Minibinder variants against a winged helix-turn-helix regulator

The target is a winged helix-turn-helix transcriptional regulator from Actinomycetes.

Target sequence: MRNDVDPLDLKILLLAVEQPRAGVREYSRRLPVARGTVQARLEKLRRLGVLSGWGPTIDTVALGYATKAYVRLSLSQGVLEEVTARLRRIPEVIEADSTAGDSDMLCVVVARGPENLEEVVQRILTVPGVQRTRSETVLRQRIFRRVHPLLEGLQRESAGTGTASPQAVVENADLD

Starting binder sequence: MRVRISATETGVAVVDIYPDGAVDARLQNGDRTSRVLFLLTPRETVRLLRALVRKYRRRAREAAAAGEPAELRVEVQ

In silico complex, binder last:
């Protein structure tokens, strides 16, 4: 855990994840701490980059993009920044990372169906510097992106729940 | 089942279609290649194949206009 994220920060992050619309007044009430303290902590978390955004999550399948694929790219040498800039212009590319291993980039692509996916992959392949693509369609999303269990784990760690408890309170009649 | 769609020596799609709905599409356009692994219904497979035939027909027409050897062929194994 980062040294500059403390147990109160974790409680605020958990509240923000669980009740994002409740607001500073309600967070203040539930902790409790002064409203100014909550505000200062939210600003601290934003400044540190821990709180990186605030907004709704949107399901692309429900928007009509029923096909999702991981698209791996093999690139020419020295073109990563240029390719990245061009990929940003393709709305169906919703994530892109450079990766270690056999391919240079991994993109997450959404499409309206299989033929539209092929069209998007071809647009990617026509970006100068892209030599080859390899794609796998997603059959079913099993775990959606989430951070709540991670935050709960950090909270438990900061509360000092340590290694194994000593063997529990064993009442020992012989000790009187 | 394999469907081979070709327009030129280097404009070729090879699509392997399996009974469980798996479809492995390997496309070549010049020196660039792509591969997509799908799981499709029969209807989706037909639509994909029709889209690929249209694409490679266009490629054959463009290559012929440029004076290159070109002929759309669709072969099924």
């Amino acid at each position: 855990m980062r040294n500059d994220v403390d147990p109160l920060d974790l409680k605020i992050l958990l509240l923000a994840v669980e009740q994002p619309r409740a607001g500073v007044r309600e967070y203040s009430r539930r902790l409790p701490v002064a409203r100014g303290t909550v505000q200062a902590r939210l600003e601290k978390l934003r400044r540190l980059g821990v709180l990186s955004g605030w907004g709704p999550t949107i399901d692309t399948v429900a928007l009509g993009y029923a096909t999702k694929a991981y698209v791996r790219l093999s690139l020419s040498q020295g073109v990563l920044e240029e390719v990245t800039a061009r990929l940003r212009r393709i709305p169906e590319v919703i994530e892109a990372d450079s990766t270690a291993g056999d391919s240079d980039m991994l993109c997450v692509v959404v499409a309206r169906g299989p033929e539209n996916l092929e069209e998007v992959v071809q647009r990617i392949l026509t970006v100068p510097g892209v030599q080859r693509t390899r794609s796998e369609t997603v059959l079913r999303q099993r775990i959606f992106r989430r951070v709540h269990p991670l935050l709960e784990g950090l909270q438990r760690e900061s509360a000092g729940t340590g290694t194994a408890s000593p063997q529990a309170v064993v009442e020992n009649a012989d000790l009187d | 089942m394999r469907v081979r769609i070709s327009a030129t020596e280097t404009g070729v799609a090879v699509v392997d279609i399996y009974p469980d709905g798996a479809v492995d599409a390997r496309l070549q356009n010049g020196d660039r290649t792509s591969r997509v692994l799908f799981l499709l219904t029969p209807r989706e497979t037909v639509r994909l194949l029709r889209a690929l035939v249209r694409k490679y027909r266009r490629r054959a027409r463009e290559a012929a206009a440029a004076g290159e050897p070109a002929e759309l062929r669709v072969e099924v194994q």

All binding outcomes here are computed from predicted structures, and nothing is measured.

Binder V36, on strand 4, rests against target S135. How does V to I at position 36 affect recognition of the target?

Prediction: Recognition improves, and this variant becomes the incumbent, the design on which further mutations are made. I36 also reaches target E118 and V121, so its extra carbon probably fills space beside the target helix.

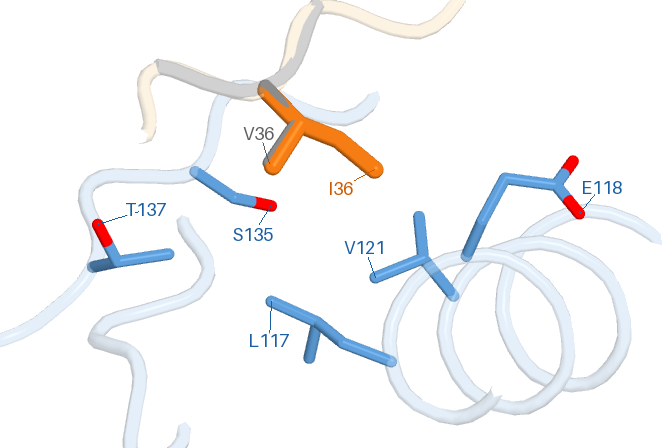
V to I at position 36 near target E118, V121 and S135, with the old side chain gray, the new one orange and target residues blue. Dashes in these pictures mark polar contacts in a single prediction; the text follows the consensus of the predictions, so the two can differ.

Binder N29, on strand 3, grazes target Q122. Is N to L at position 29 worth keeping?

Prediction: Yes, modelled binding improves, and the mutation is kept. L29 makes no consistent target contact, so its own contacts do not explain the gain. Elsewhere, binder A51 and K55 settle against target E115 and Q122, respectively.

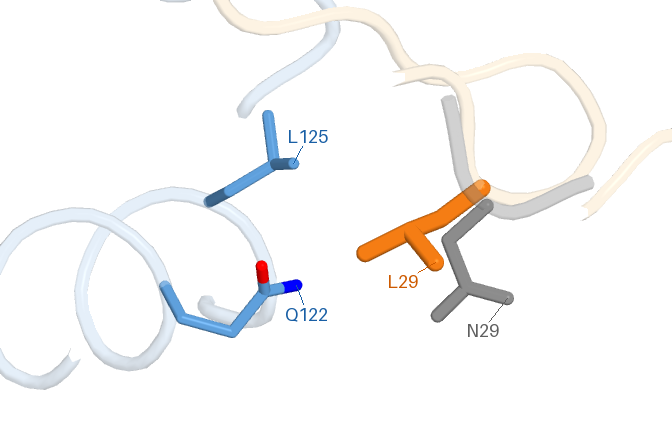
N to L at position 29, with target Q122 and L125.

Binder L29 lacks a steady partner, and loop residue D31 brushes target Q131. Does L to H at position 29 with D to T at position 31 keep, gain or lose binding?

Prediction: Binding is expected to hold, and the incumbent stays. H29 and T31 only skim target Q122 and Q131, suggesting that both are peripheral.

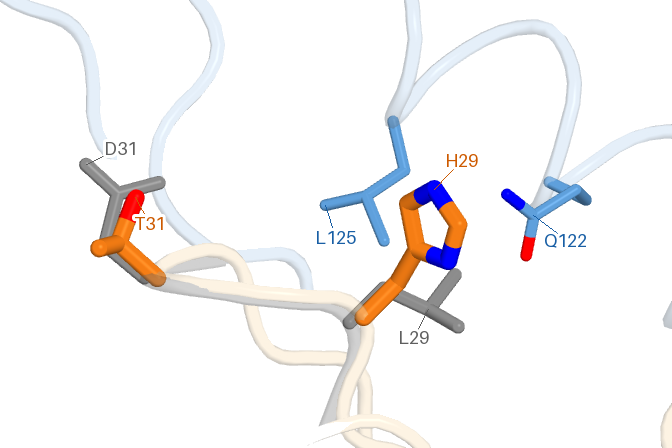
L to H at position 29 and D to T at position 31, with target Q122 and L125.

On binder strand 4, R32 hydrogen-bonds to the backbone of target L125 and T126, while R35 pairs backbones with target T133 and S135, close to positive R134. What do R to K at position 32 and R to E at position 35 do to complex formation?

Prediction: Complex formation is favoured, and both mutations are carried forward. K32 bonds to the backbone of target L125, V127 and V130, and E35 forms a salt bridge with target R134. Better loop contact and relief of charge repulsion may both help, but their shares cannot be separated.

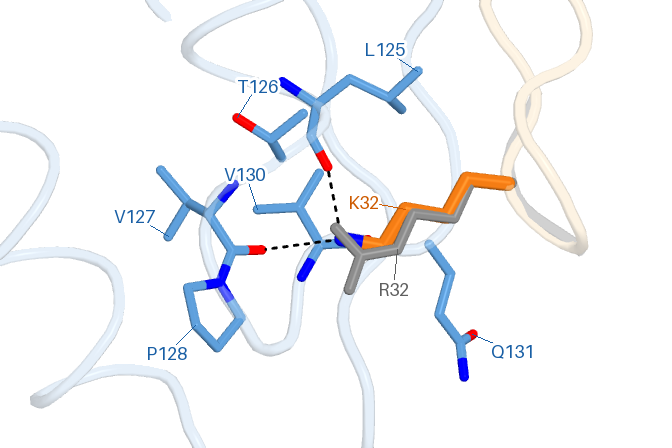
R to K at position 32, with target L125, V127 and V130.

Binder I36 nestles among target E118, V121 and S135. Does I to Q at position 36 impair binding?

Prediction: Yes, modelled binding is impaired, so I36 stays. Q36 still meets target E118 and V121 but loses S135. A polar amide probably suits this partly hydrophobic site poorly.

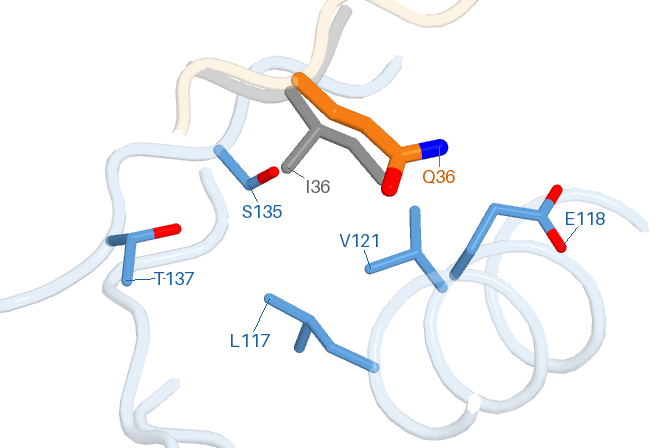
I to Q at position 36, with target E118, V121 and S135.

Binder T33 pairs backbones with target Q131 and T133, while binder S34 touches target L125 and hydrogen-bonds to target T133. How do T to H at position 33 and S to L at position 34 affect binding strength?

Prediction: Computed strength falls sharply, and the variant is dropped. H33 adds contact with target R132, while L34 meets target V121, Q122 and L125 but forfeits the hydrogen bond. Leucine may crowd the helix, though neither mutation is tested alone.

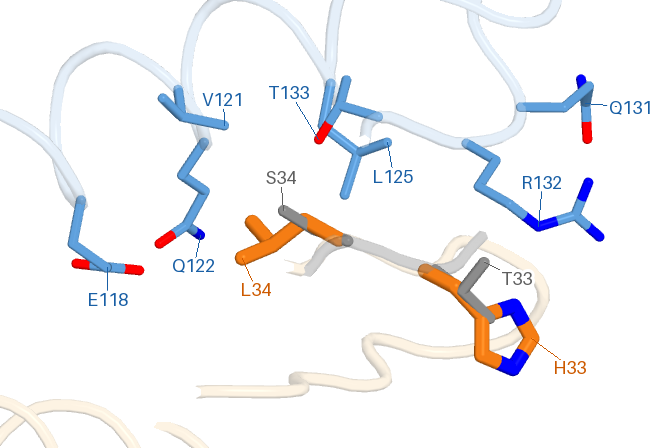
T to H at position 33 and S to L at position 34, with target V121, L125, R132 and T133.

Binder D31 lightly touches target Q131, and binder T33 pairs with the target strand. How does recognition respond to D to Y at position 31 with T to Q at position 33?

Prediction: Recognition suffers, and the incumbent stands. Y31 remains marginal, while Q33 keeps the pairing and reaches target R132. These contacts leave the decline unexplained.

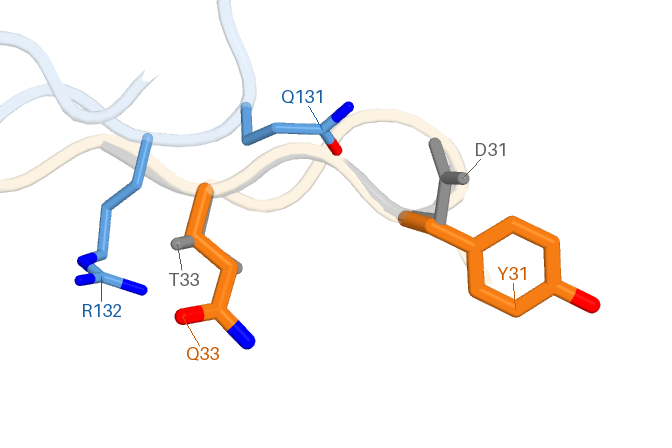
D to Y at position 31 and T to Q at position 33, with target Q131 and R132.

Binder L37 pairs with target S135 and T137 and leans on E136, while R47, on binder helix 1, forms a salt bridge with target E115. Are L to R at position 37 and R to Q at position 47 worth adopting?

Prediction: No, predicted binding declines. R37 gains a salt bridge with target E136, but Q47 hardly reaches target E115, and binder E44 leaves target P114. The new bridge may not repay those losses.

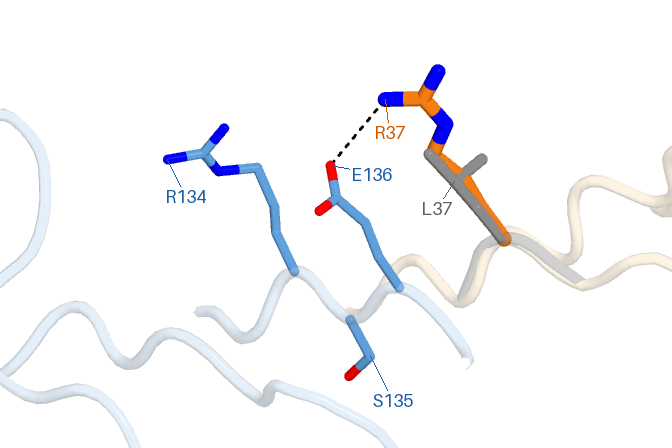
L to R at position 37, with target R134, S135 and E136.

In the incumbent, binder L29 just reaches target Q122 and T126. Should L to I at position 29 keep, gain or lose binding?

Prediction: The variant is expected to keep binding about level, so L29 remains. I29 grazes target Q122 and L125, probably too lightly for its shape to matter.

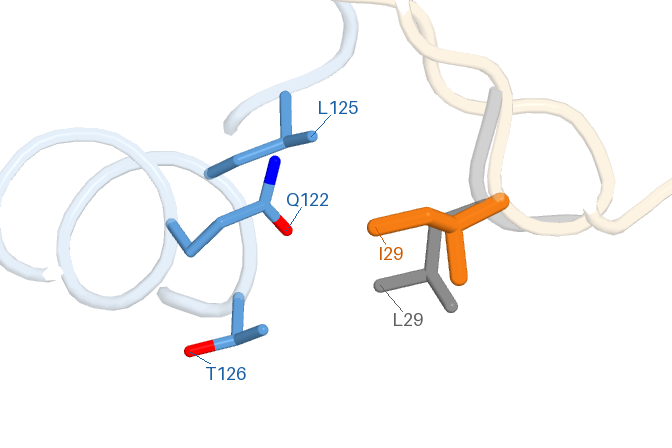
L to I at position 29, with target Q122, L125 and T126.

Binder G11, on strand 2, has no lasting target contact, and L27, on strand 3, lies against target E118. How do G to N at position 11 and L to S at position 27 affect complex formation?

Prediction: Complex formation is favoured, and both join the incumbent. N11 still lacks a target partner, while S27 hydrogen-bonds to target Q122 in place of binder K55. Binder F38 and L48 gain contact with target L117 and E118, respectively. A smaller residue at 27 may allow closer seating, though N11 could contribute through the fold.

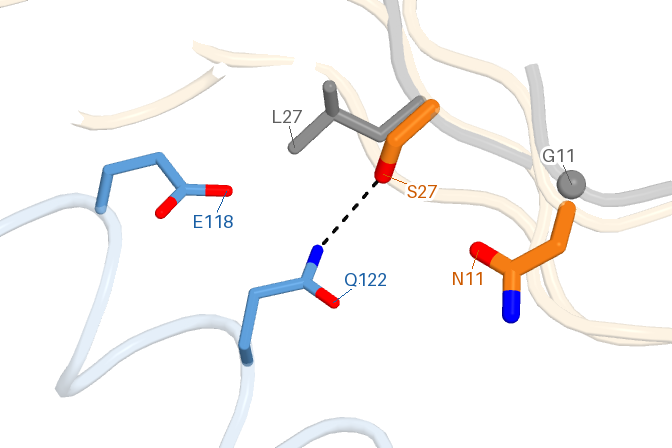
L to S at position 27 and G to N at position 11, with target E118 and Q122.

Binder S27 hydrogen-bonds to target Q122. Does S to Q at position 27 impair binding?

Prediction: No, modelled binding is left intact, and the incumbent keeps S27. Q27 bonds to target E118 instead, apparently an even trade.

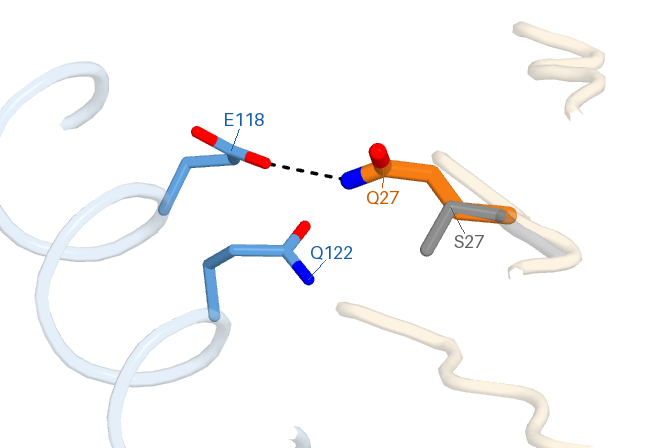
S to Q at position 27, with target E118 and Q122.

Binder T33 holds target Q131 and T133 through its backbone. What does T to D at position 33 do to binding strength?

Prediction: Computed strength is essentially unaffected, and threonine stays. D33 adds salt bridges with target R132 and R134, whose benefit may be offset by the cost of shedding water.

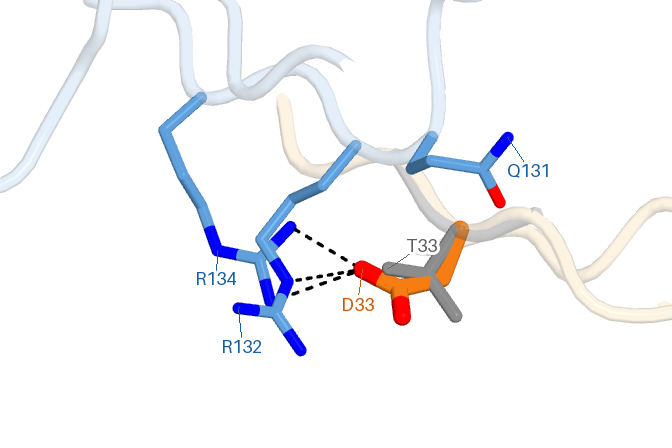
T to D at position 33, with target Q131, R132 and R134.

The side chain of binder L37 lies on target E136. How does L to K at position 37 affect recognition?

Prediction: Recognition looks essentially the same, and L37 remains. K37 loses that contact but retains the backbone bonds to target S135 and T137, which probably matter more.

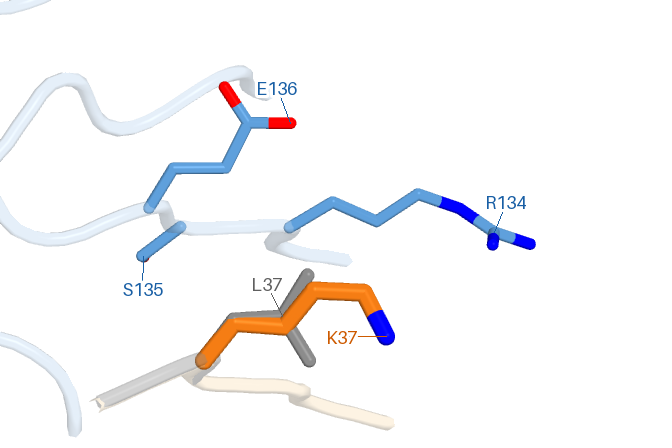
L to K at position 37, with target R134, S135 and E136.

Binder I36 contacts target E118, V121 and S135. Is the reversal, I to V at position 36, worth keeping?

Prediction: No, predicted binding declines. V36 falls short of target E118, and binder F38 loses target L117, again suggesting that the extra carbon improves the fit.

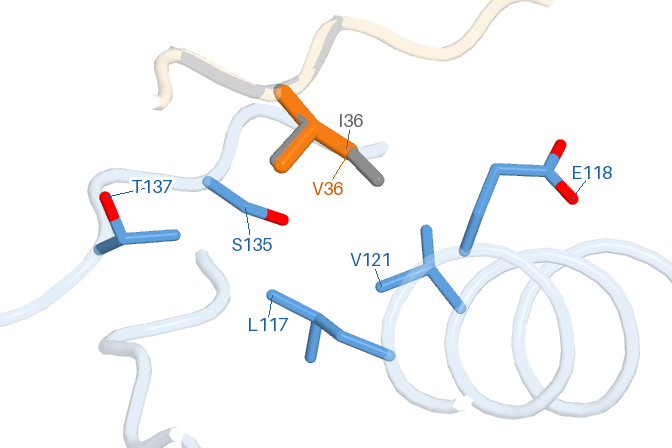
I to V at position 36, with target L117, E118 and V121.

Binder I36 spans target helix residues E118 and V121 and strand residue S135. Does I to H at position 36 keep, gain or lose binding?

Prediction: The variant is expected to lose binding and is set aside. H36 touches the same residues and hydrogen-bonds to target S135, but binder S27 loses its bond to target Q122. A flat, polar ring probably fits less well than isoleucine.

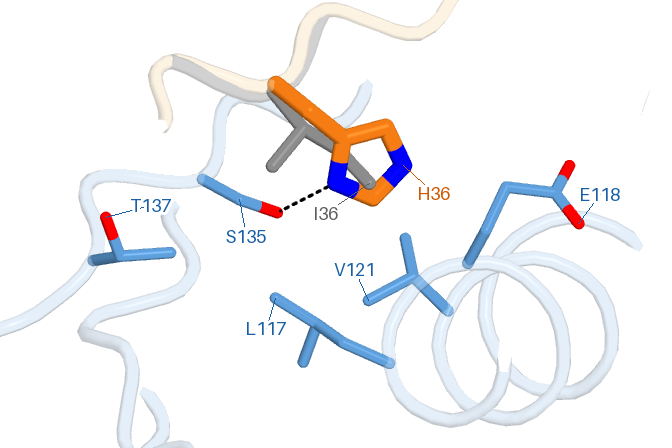
I to H at position 36, with target E118, V121 and S135.

Binder K32 bonds to the backbone of target L125, V127 and V130, and E44, on binder helix 1, touches target P114. What follows for complex formation from K to W at position 32 with E to D at position 44?

Prediction: Complex formation is strongly disfavoured, and neither is kept. W32 still touches target L125 and Q131 but loses the hydrogen bonds, while D44 stays on target P114. Those lost bonds are the likelier cause, though the mutations are not separated.

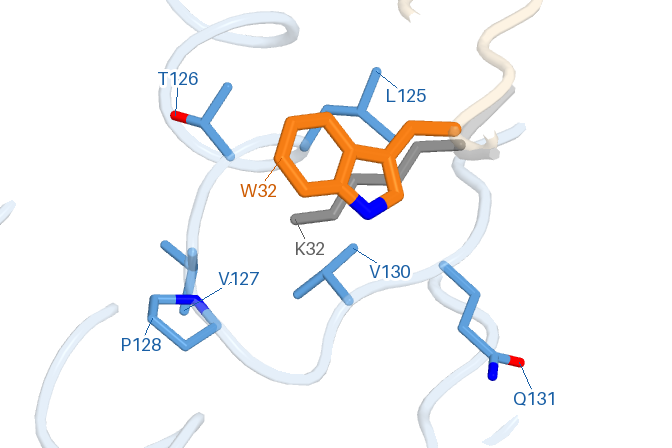
K to W at position 32, with target L125, V127, V130 and Q131.

Binder T33 pairs with the target strand, and binder L39 rests on target L139. Do T to S at position 33 and L to Q at position 39 impair binding?

Prediction: No, modelled binding is about the same, and the incumbent stays. Both new residues preserve those contacts, which may explain the tolerance.

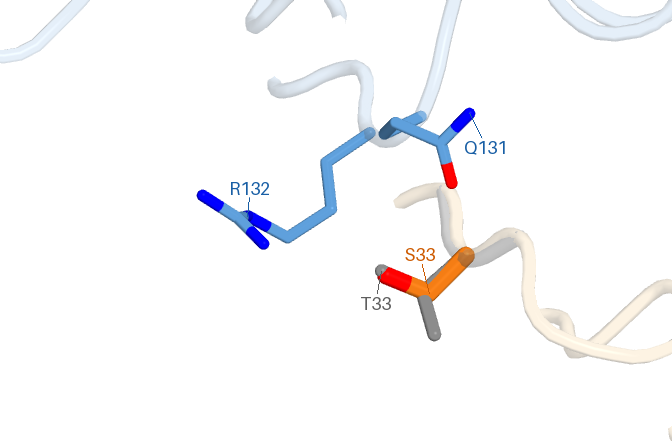
T to S at position 33, with target Q131 and R132.

The best design carries N11, S27, L29, K32, E35 and I36. It has a confidently modelled interface and is predicted to bind far better than the start.

Final binder sequence: MRVRISATETNVAVVDIYPDGAVDARSQLGDKTSEILFLLTPRETVRLLRALVRKYRRRAREAAAAGEPAELRVEVQ

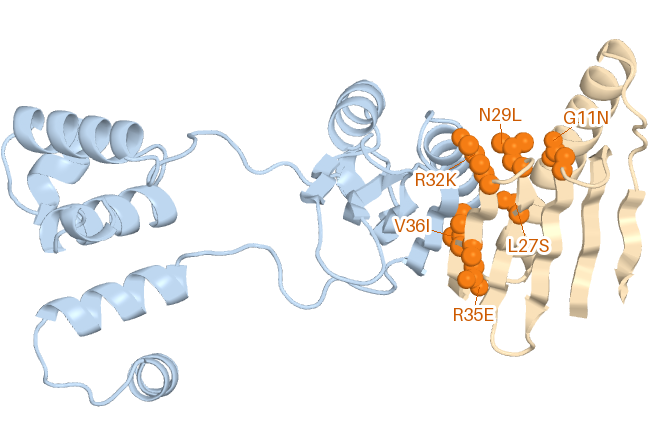
The final complex, with the target pale blue, the binder pale orange and side chains that differ from the start as orange spheres.

The predictions favour a binder strand that pairs with target Q131 to T137 through the backbone of positions 33, 35 and 37. The clearest side-chain preference is isoleucine at binder position 36, ahead of valine, glutamine and histidine. Paired mutations suggest lysine at 32 for the target's loop backbone, a small hydrogen-bonding residue at 34, an acid at 35 opposite target R134, and a polar residue at 27. Leucine or isoleucine serves at 29. Around this strand, hydrophobic binder residues F38, L40, L48 and L52 cover the target helix from P114 to E118, and binder K55 supplies a salt bridge to target E118.

The predictions argue against bulky residues at binder positions 32 and 34, each part of a variant with a large loss. They also give little reason to add salt bridges for their own sake, since those from positions 33 and 37 come with no predicted gain.